# Antibody design against an RNA-binding S4 domain-containing protein

The target is an RNA-binding S4 domain-containing protein from Eubacteriales.

Target sequence, whose residues carry no prefix: MKQQISIDTPFIRLCDLLKYSGAAETGGQAKLVIQSGEVLVNGEVCTMRGKKLYHGDVAAYGGAEYEVCAPSSGSPAPEDPDTAAQPNTPHAGT

Starting antibody Fv, numbered sequentially along its heavy (H:) and light (L:) chains: VH: QVQLVESGPGLVQPSQSLSITCTVSGFSLTRNAVHWVRQSPGKGLEWLGVIWVNGKTQYNAAFISRLSITKDNSKSQVFFKMNSLQPNDTAVYYCDRFNGLKYALDYWGQGTLVTVSA VL: DVLMTQSPLSLPVSLGDQASISCRSSQTLLDRFGNNKLEWYLQKPGQSPKLLIYKASNRDYGVPDRFSGSGSGTDFTLKISRVEAEDLGVYYCFQSYHNPATFGGGTKLEIK

Computed backbone of the complex, before any changes:
Amino acid sequence: MKQQISIDTPFIRLCDLLKYSGAAETGGQAKLVIQSGEVLVNGEVCTMRGKKLYHGDVAAYGGAEYEVCAPSSGSPAPEDPDTAAQPNTPHAGT
Amino acid sequence: QVQLVESGPGLVQPSQSLSITCTVSGFSLTRNAVHWVRQSPGKGLEWLGVIWVNGKTQYNAAFISRLSITKDNSKSQVFFKMNSLQPNDTAVYYCDRFNGLKYALDYWGQGTLVTVSA
Amino acid sequence: DVLMTQSPLSLPVSLGDQASISCRSSQTLLDRFGNNKLEWYLQKPGQSPKLLIYKASNRDYGVPDRFSGSGSGTDFTLKISRVEAEDLGVYYCFQSYHNPATFGGGTKLEIK
């Protein structure tokens, strides 16, 4: 079962998603649970607390699944220089 | 040692409310969701609802009008309340730990029998 | 609601037999990341259900390797290669991928 988490930006970092959703109370707790391997991104364990999550990406922690929902627009999202270097690898790996 | 223990009233009169406390140990309610399930001879196993680590709940639509699940993380307790019980609500009620890495109910309480008198 | 249909309802066996239990879901349990969100539980007489298999094919800790889960999407199977007395009870399939979460009707494994 999924909880939808609306953001007003093209992406949110994994540690910020956990705080914003209320899944972690503090940044320290978010860091701890991510680095201990308790968090999944798109079905796979992710230990990178700075992992960028885009519209449709799913983080899972504590049994809850948090789906990122970015605002719909008529325009392509601005290209992120870091994401443009490897746009397929983070998403295609799952 | 992960453990969940349900504590309920045993006998309930028709139309009364049911309150069950699930006391957990060996894990934190800030790290695992808890599901509620009941088992009866007539309907087998039925899922009732879940409370997630962030305190949000999801309920089975068949029960949503009369069901409330809350928790107290600091006391390691989950609270189940169901209103307007009828004889067909007689069942064993379980609280279960959800393991997000397995995507499964990996620990179940022993269950508490709730009988609604006819 | 996702209907979980188990067959057979009763499975009489002799000790040492192979056993096979079917579970069919009315909707796919395969998520878009390739995980089948299907579980198997065993409830022995007088006990709570216990997790056997998660994500269709993964045995939980301490579950003997004579248990194997298989299948994908809507069709799943639990197999027991050599039934032992401790395996007797009622087997349930379960999904919590869709709301509401739903159980199969159960398959009673019993001595004939």

Every structure and binding outcome here is computed, not measured.

## The heavy-chain loops and CDR-L1

What happens with H:G100D and L:F33Q, when the glycine only grazes L40 and G63 and the phenylalanine rests against N42 and V58? Predicted affinity is higher, and this design becomes the current lead. H:D100 hydrogen-bonds to the G63 backbone, and L:Q33 to N42. The pose shifts, gaining backbone bonds at G22 but losing the salt bridge from H:R31 to E38. Glycines leave their backbone accessible, which may suit aspartate, though this trial cannot separate the swaps.

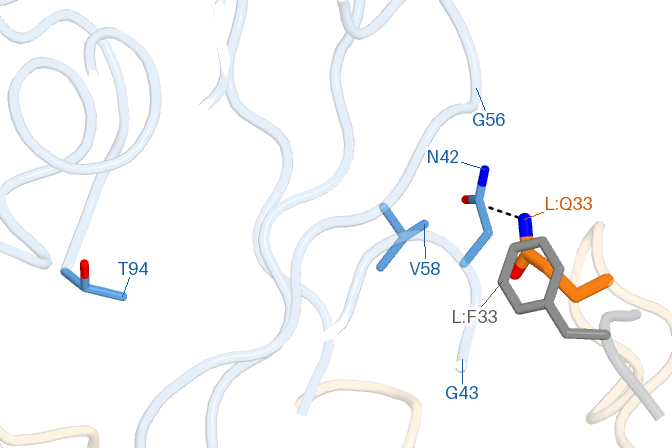
L:F33Q near N42, G56 and V58, with the old side chain gray, the new one orange and target residues blue. Only one of the repeated predictions is pictured each time, with dashes for its possible hydrogen bonds; some don't hold up in repeat predictions, and the text doesn't count them.

What about H:T30A with H:N54S, where the threonine brushes E38 and the asparagine bonds to the G22 backbone? Predicted affinity is much lower. The alanine has no steady contact, the serine merely leans on A23, and neighboring H:V53 and H:K56 lose their backbone bonds. Serine may be too short to hold this network, although either swap could be responsible.

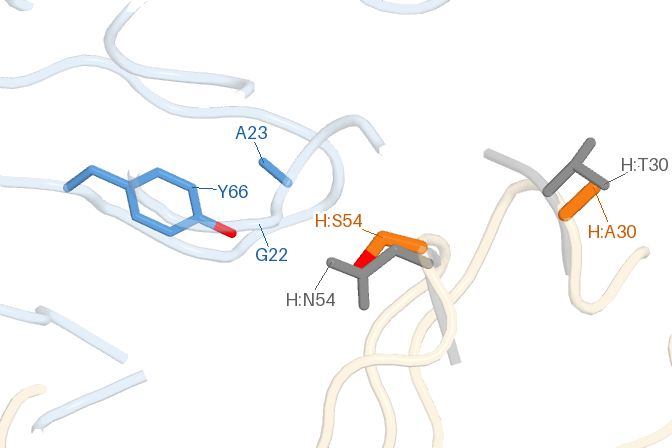
H:N54S and H:T30A, with G22, A23 and Y66.

H:W52 lies against M1, G63 and A64, while L:R32 touches G56 and forms a salt bridge with E67. How do H:W52N and L:R32Q fare? The pair has lower predicted affinity. The asparagine only skims G62 through A64, and the glutamine replaces the salt bridge with a hydrogen bond. Lost nonpolar contact is one plausible cause.

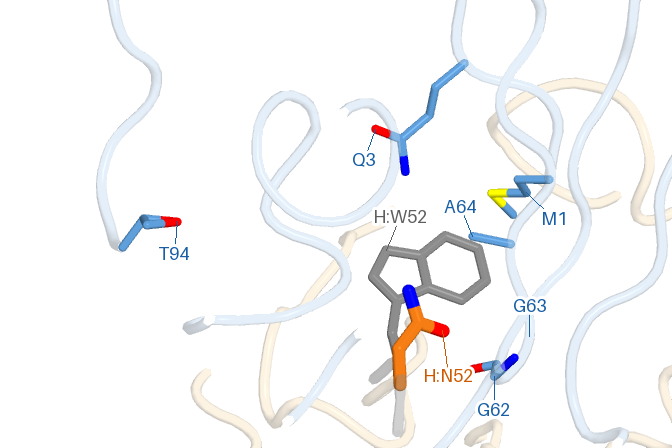
H:W52N beside M1, G62, G63 and A64.

H:D100 bonds to the G63 backbone, and L:H98 just reaches M1. What follows from H:D100E with L:H98F? Predicted affinity is far lower. Glutamate bonds to both G62 and G63, and phenylalanine grazes M1 and K2, but bonds from H:V53, H:K56 and L:Y97 disappear. The longer acid may keep its own contacts at its neighbors' expense, or the phenylalanine may be the disturbance.

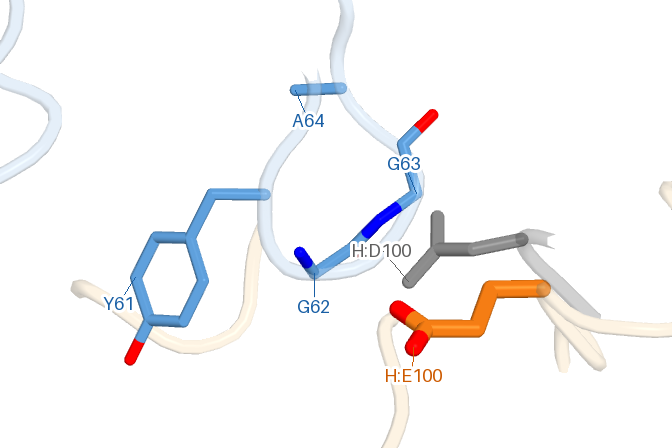
H:D100E beside Y61 through A64.

Now take H:A33I, at an alanine lightly touching G62 and G63, with H:D100A, at the aspartate bonded to G63. Which way does this go? Predicted affinity is much lower, and the complex cannot be placed reliably. Alanine has no hydrogen-bonding side chain and isoleucine might crowd the loop, but no dependable contacts exist to test either idea.

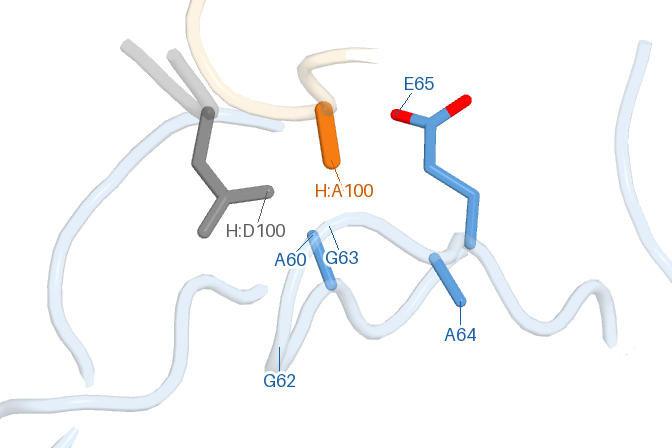
H:D100A with A60 and G62 through E65.

## Around the target's N-terminus

L:N99 sits against M1, so what does L:N99M do? This single swap leaves predicted affinity far lower, with no trustworthy pose. The longer side chain may not fit beside the end of the target chain, though the cause remains uncertain.

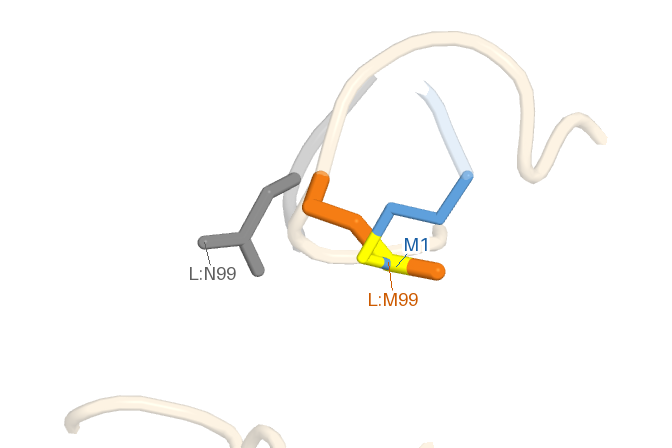
L:N99M near M1, with the variant laid onto the earlier design's pose.

And L:P100L next door, where proline makes only glancing contact with M1? Predicted affinity is essentially unchanged, so the current lead stays. Leucine is just as marginal a contact, and gains and losses elsewhere appear to cancel.

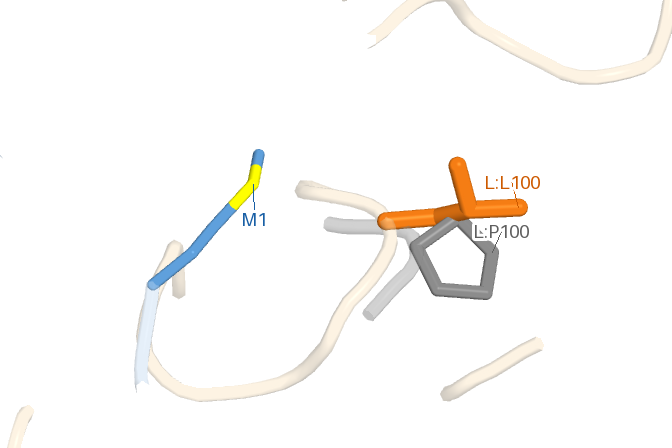
L:P100L near M1.

H:Q58 brushes M1 and T94, and H:F98 lies against G63. What comes of H:Q58V with H:F98Q? They give much lower predicted affinity. Valine settles against M1 and glutamine bonds to the G63 backbone, but H:D100 loses its bond there and H:K56 its bond to G22. The glutamine may displace the aspartate as G63's partner, though neither swap is tested alone.

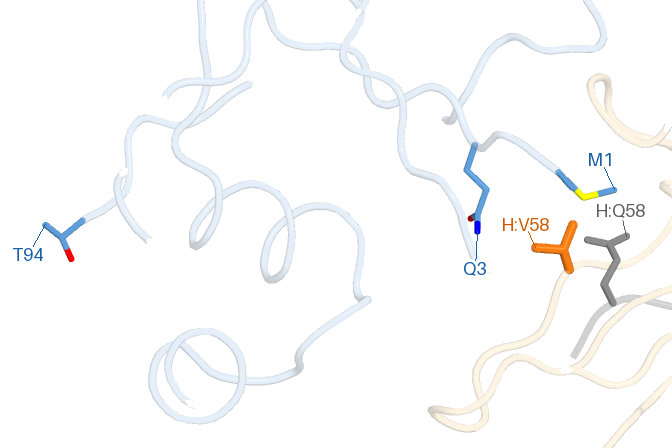
H:Q58V near M1, Q3 and T94.

How does H:W52L compare, replacing the tryptophan that spans M1, G63 and A64? Predicted affinity is higher, and the swap joins the current lead. Leucine keeps the contact with G63 and A64, H:R31 recovers its salt bridge to E38, and H:D100 adds a bond to the G62 backbone. A smaller group probably lets the loops seat better while providing nonpolar contact that the earlier asparagine lacks.

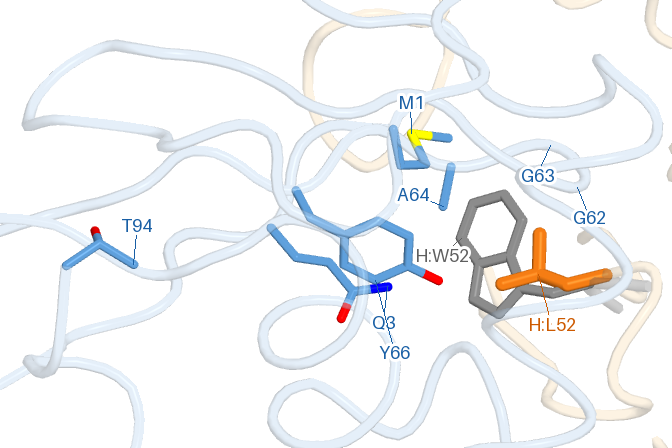
H:W52L with M1 and G62 through A64.

H:Y103 bonds to the M1 backbone and rests on E65. What does H:Y103R make of that acidic neighbor? Predicted affinity is lower. Arginine forms no salt bridge, loses the M1 bond and only skims L40 and the stretch around G63. A flexible charged chain seems a poor substitute for a ring that positions a hydroxyl.

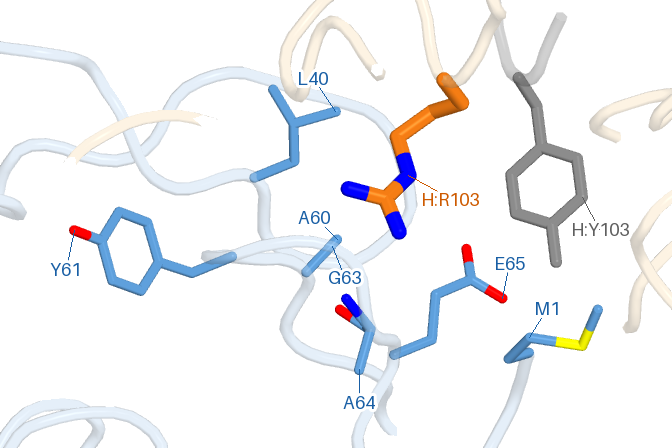
H:Y103R among M1, L40, Y61 and E65.

What about L:Y97W, at a tyrosine that touches and hydrogen-bonds to K2? There is no real change in predicted affinity, and the swap is not kept. Tryptophan stays against K2, bonds to it backbone to backbone and adds a bond to E65. Either aromatic residue appears to serve.

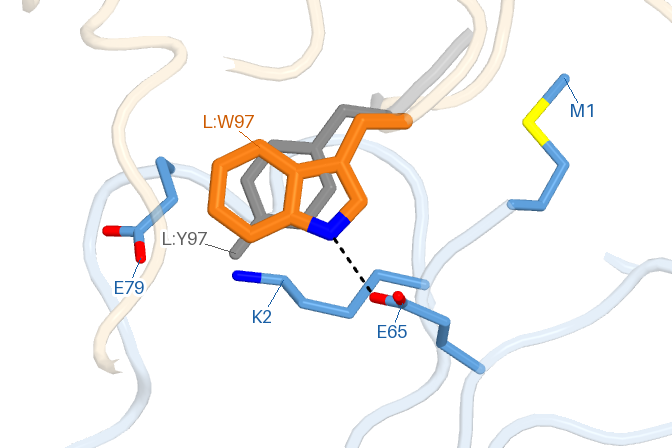
L:Y97W near K2 and E65, with the old binder laid onto the new pose.

## The G62 loop and its flanks

H:D100 now bonds to the G62 and G63 backbone, and L:K37 pairs with E65. Where do H:D100M and L:K37R lead? They lead to lower predicted affinity. Arginine preserves the salt bridge, but methionine trades the backbone bonds for contact with A60 and Y61. Bonds to M1 and G56 also vanish. Losing the aspartate is the likelier cause, though the swaps come together.

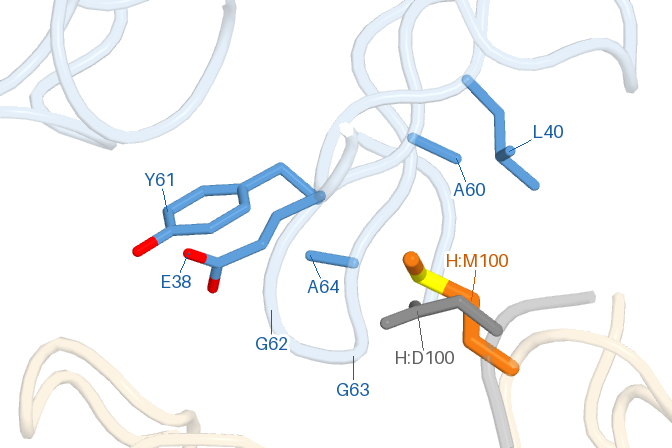
H:D100M near A60 through G63.

H:V53 nestles against Y61 and G62, bonding to G62 backbone to backbone. What is the effect of H:V53K? Predicted affinity is far lower, and no reliable arrangement of the complex emerges. This close-fitting spot probably cannot accommodate a long, charged side chain.

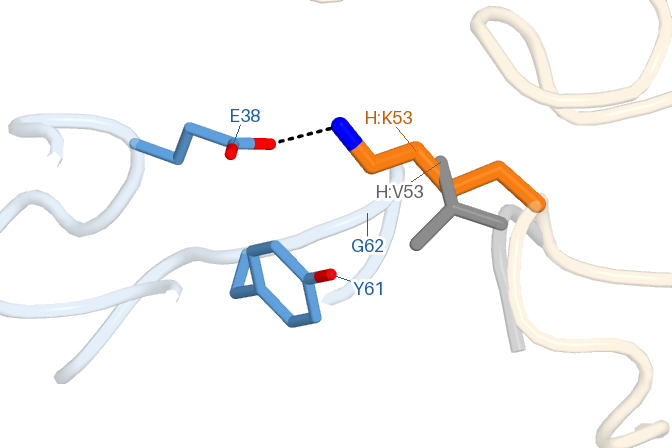
H:V53K near E38, Y61 and G62.

L:R32 touches G56 and pairs with E67, while L:Q33 bonds to N42 and the G56 backbone. What happens with L:R32T and L:Q33F? Predicted affinity is higher, and both swaps enter the current lead. Threonine has no steady contact, and the restored phenylalanine lies against N42 and V58 again. H:T30 regains a backbone bond to Y61 and H:R31 reaches L32, although light-chain bonds to M1 and K2 go. Nonpolar contact and a better-seated heavy chain may outweigh the lost polar links, but neither swap can claim the gain alone.

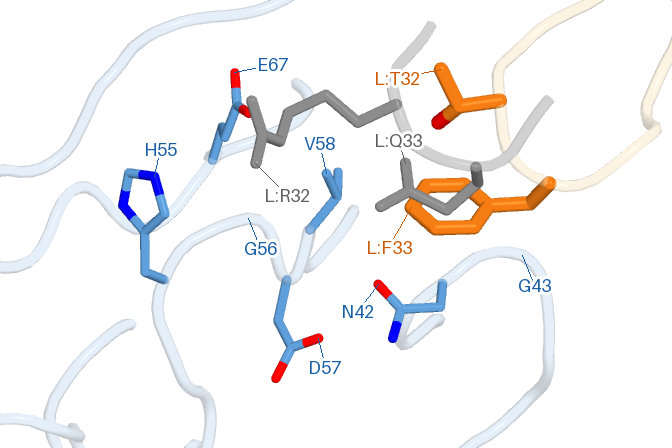
L:Q33F and L:R32T near N42, G56, V58 and E67.

H:R31 touches L32 and forms the salt bridge to E38, while L:H98 grazes M1. How do H:R31Y and L:H98A turn out? The result is much lower predicted affinity. Tyrosine rests on V33 with no charge to offer E38, and alanine loses steady contact. The missing salt bridge is a likely cause, but both trials that replace L:H98 fare badly, so the histidine may matter too.

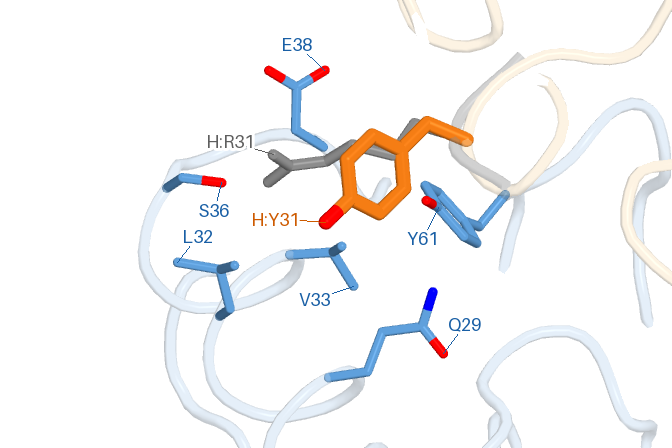
H:R31Y near L32, V33 and E38.

What does H:D100G do alone, removing the side chain that touches Y61 and G62 and bonds to the G62 and G63 backbone? Predicted affinity is lower, so the aspartate stays. Glycine only brushes L40, and a new contact between H:R31 and V33 does not compensate. This isolates the aspartate's contribution and suggests that it also helps in the first trial.

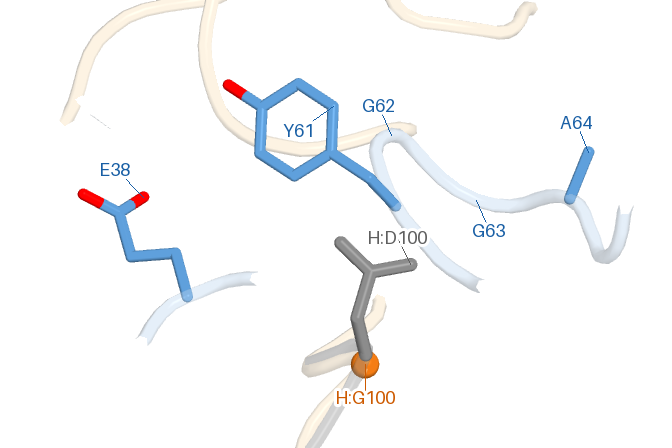
H:D100G near Y61 through A64.

## The whole interface

The best design comes from the trial pairing L:R32T with L:Q33F. It differs from the start by H:W52L, H:G100D and L:R32T, with L:F33 restored. Its predicted affinity is much higher than the start's, and its interface is modelled with confidence.

Final sequence: VH: QVQLVESGPGLVQPSQSLSITCTVSGFSLTRNAVHWVRQSPGKGLEWLGVILVNGKTQYNAAFISRLSITKDNSKSQVFFKMNSLQPNDTAVYYCDRFNDLKYALDYWGQGTLVTVSA VL: DVLMTQSPLSLPVSLGDQASISCRSSQTLLDTFGNNKLEWYLQKPGQSPKLLIYKASNRDYGVPDRFSGSGSGTDFTLKISRVEAEDLGVYYCFQSYHNPATFGGGTKLEIK

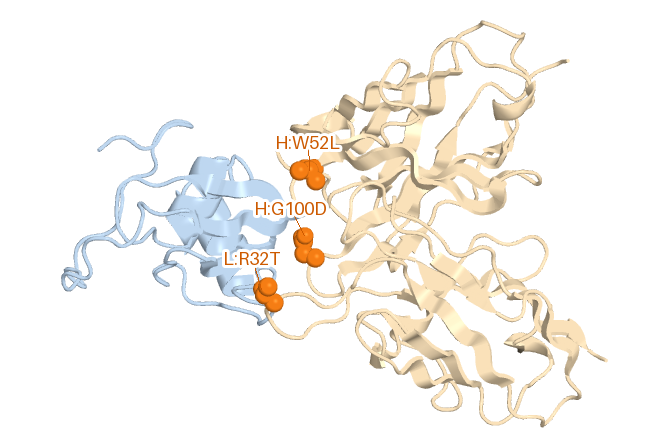
The final complex, with the target pale blue, the binder pale orange and side chains that differ from the start as orange spheres.

The predictions favor a binder built around the target's G62 and G63 backbone: a short hydrogen-bonding acid at H:100, a medium nonpolar side chain at H:52 and a compact valine at H:53. Around M1, they favor tyrosine at H:103 and asparagine at L:99. With less certainty, since the evidence comes from paired swaps, they favor keeping H:F98 against G63, H:N54 by S21 and G22, H:R31 opposite E38, and L:F33 against N42 and V58. L:K37 supplies a positive partner for E65, while the salt bridge to E67 appears dispensable.

They disfavor long cationic side chains at H:53 and H:103, methionine at L:99 and removal of the H:100 aspartate. They also caution against pursuing a new hydrogen bond when it costs the backbone bonds around it.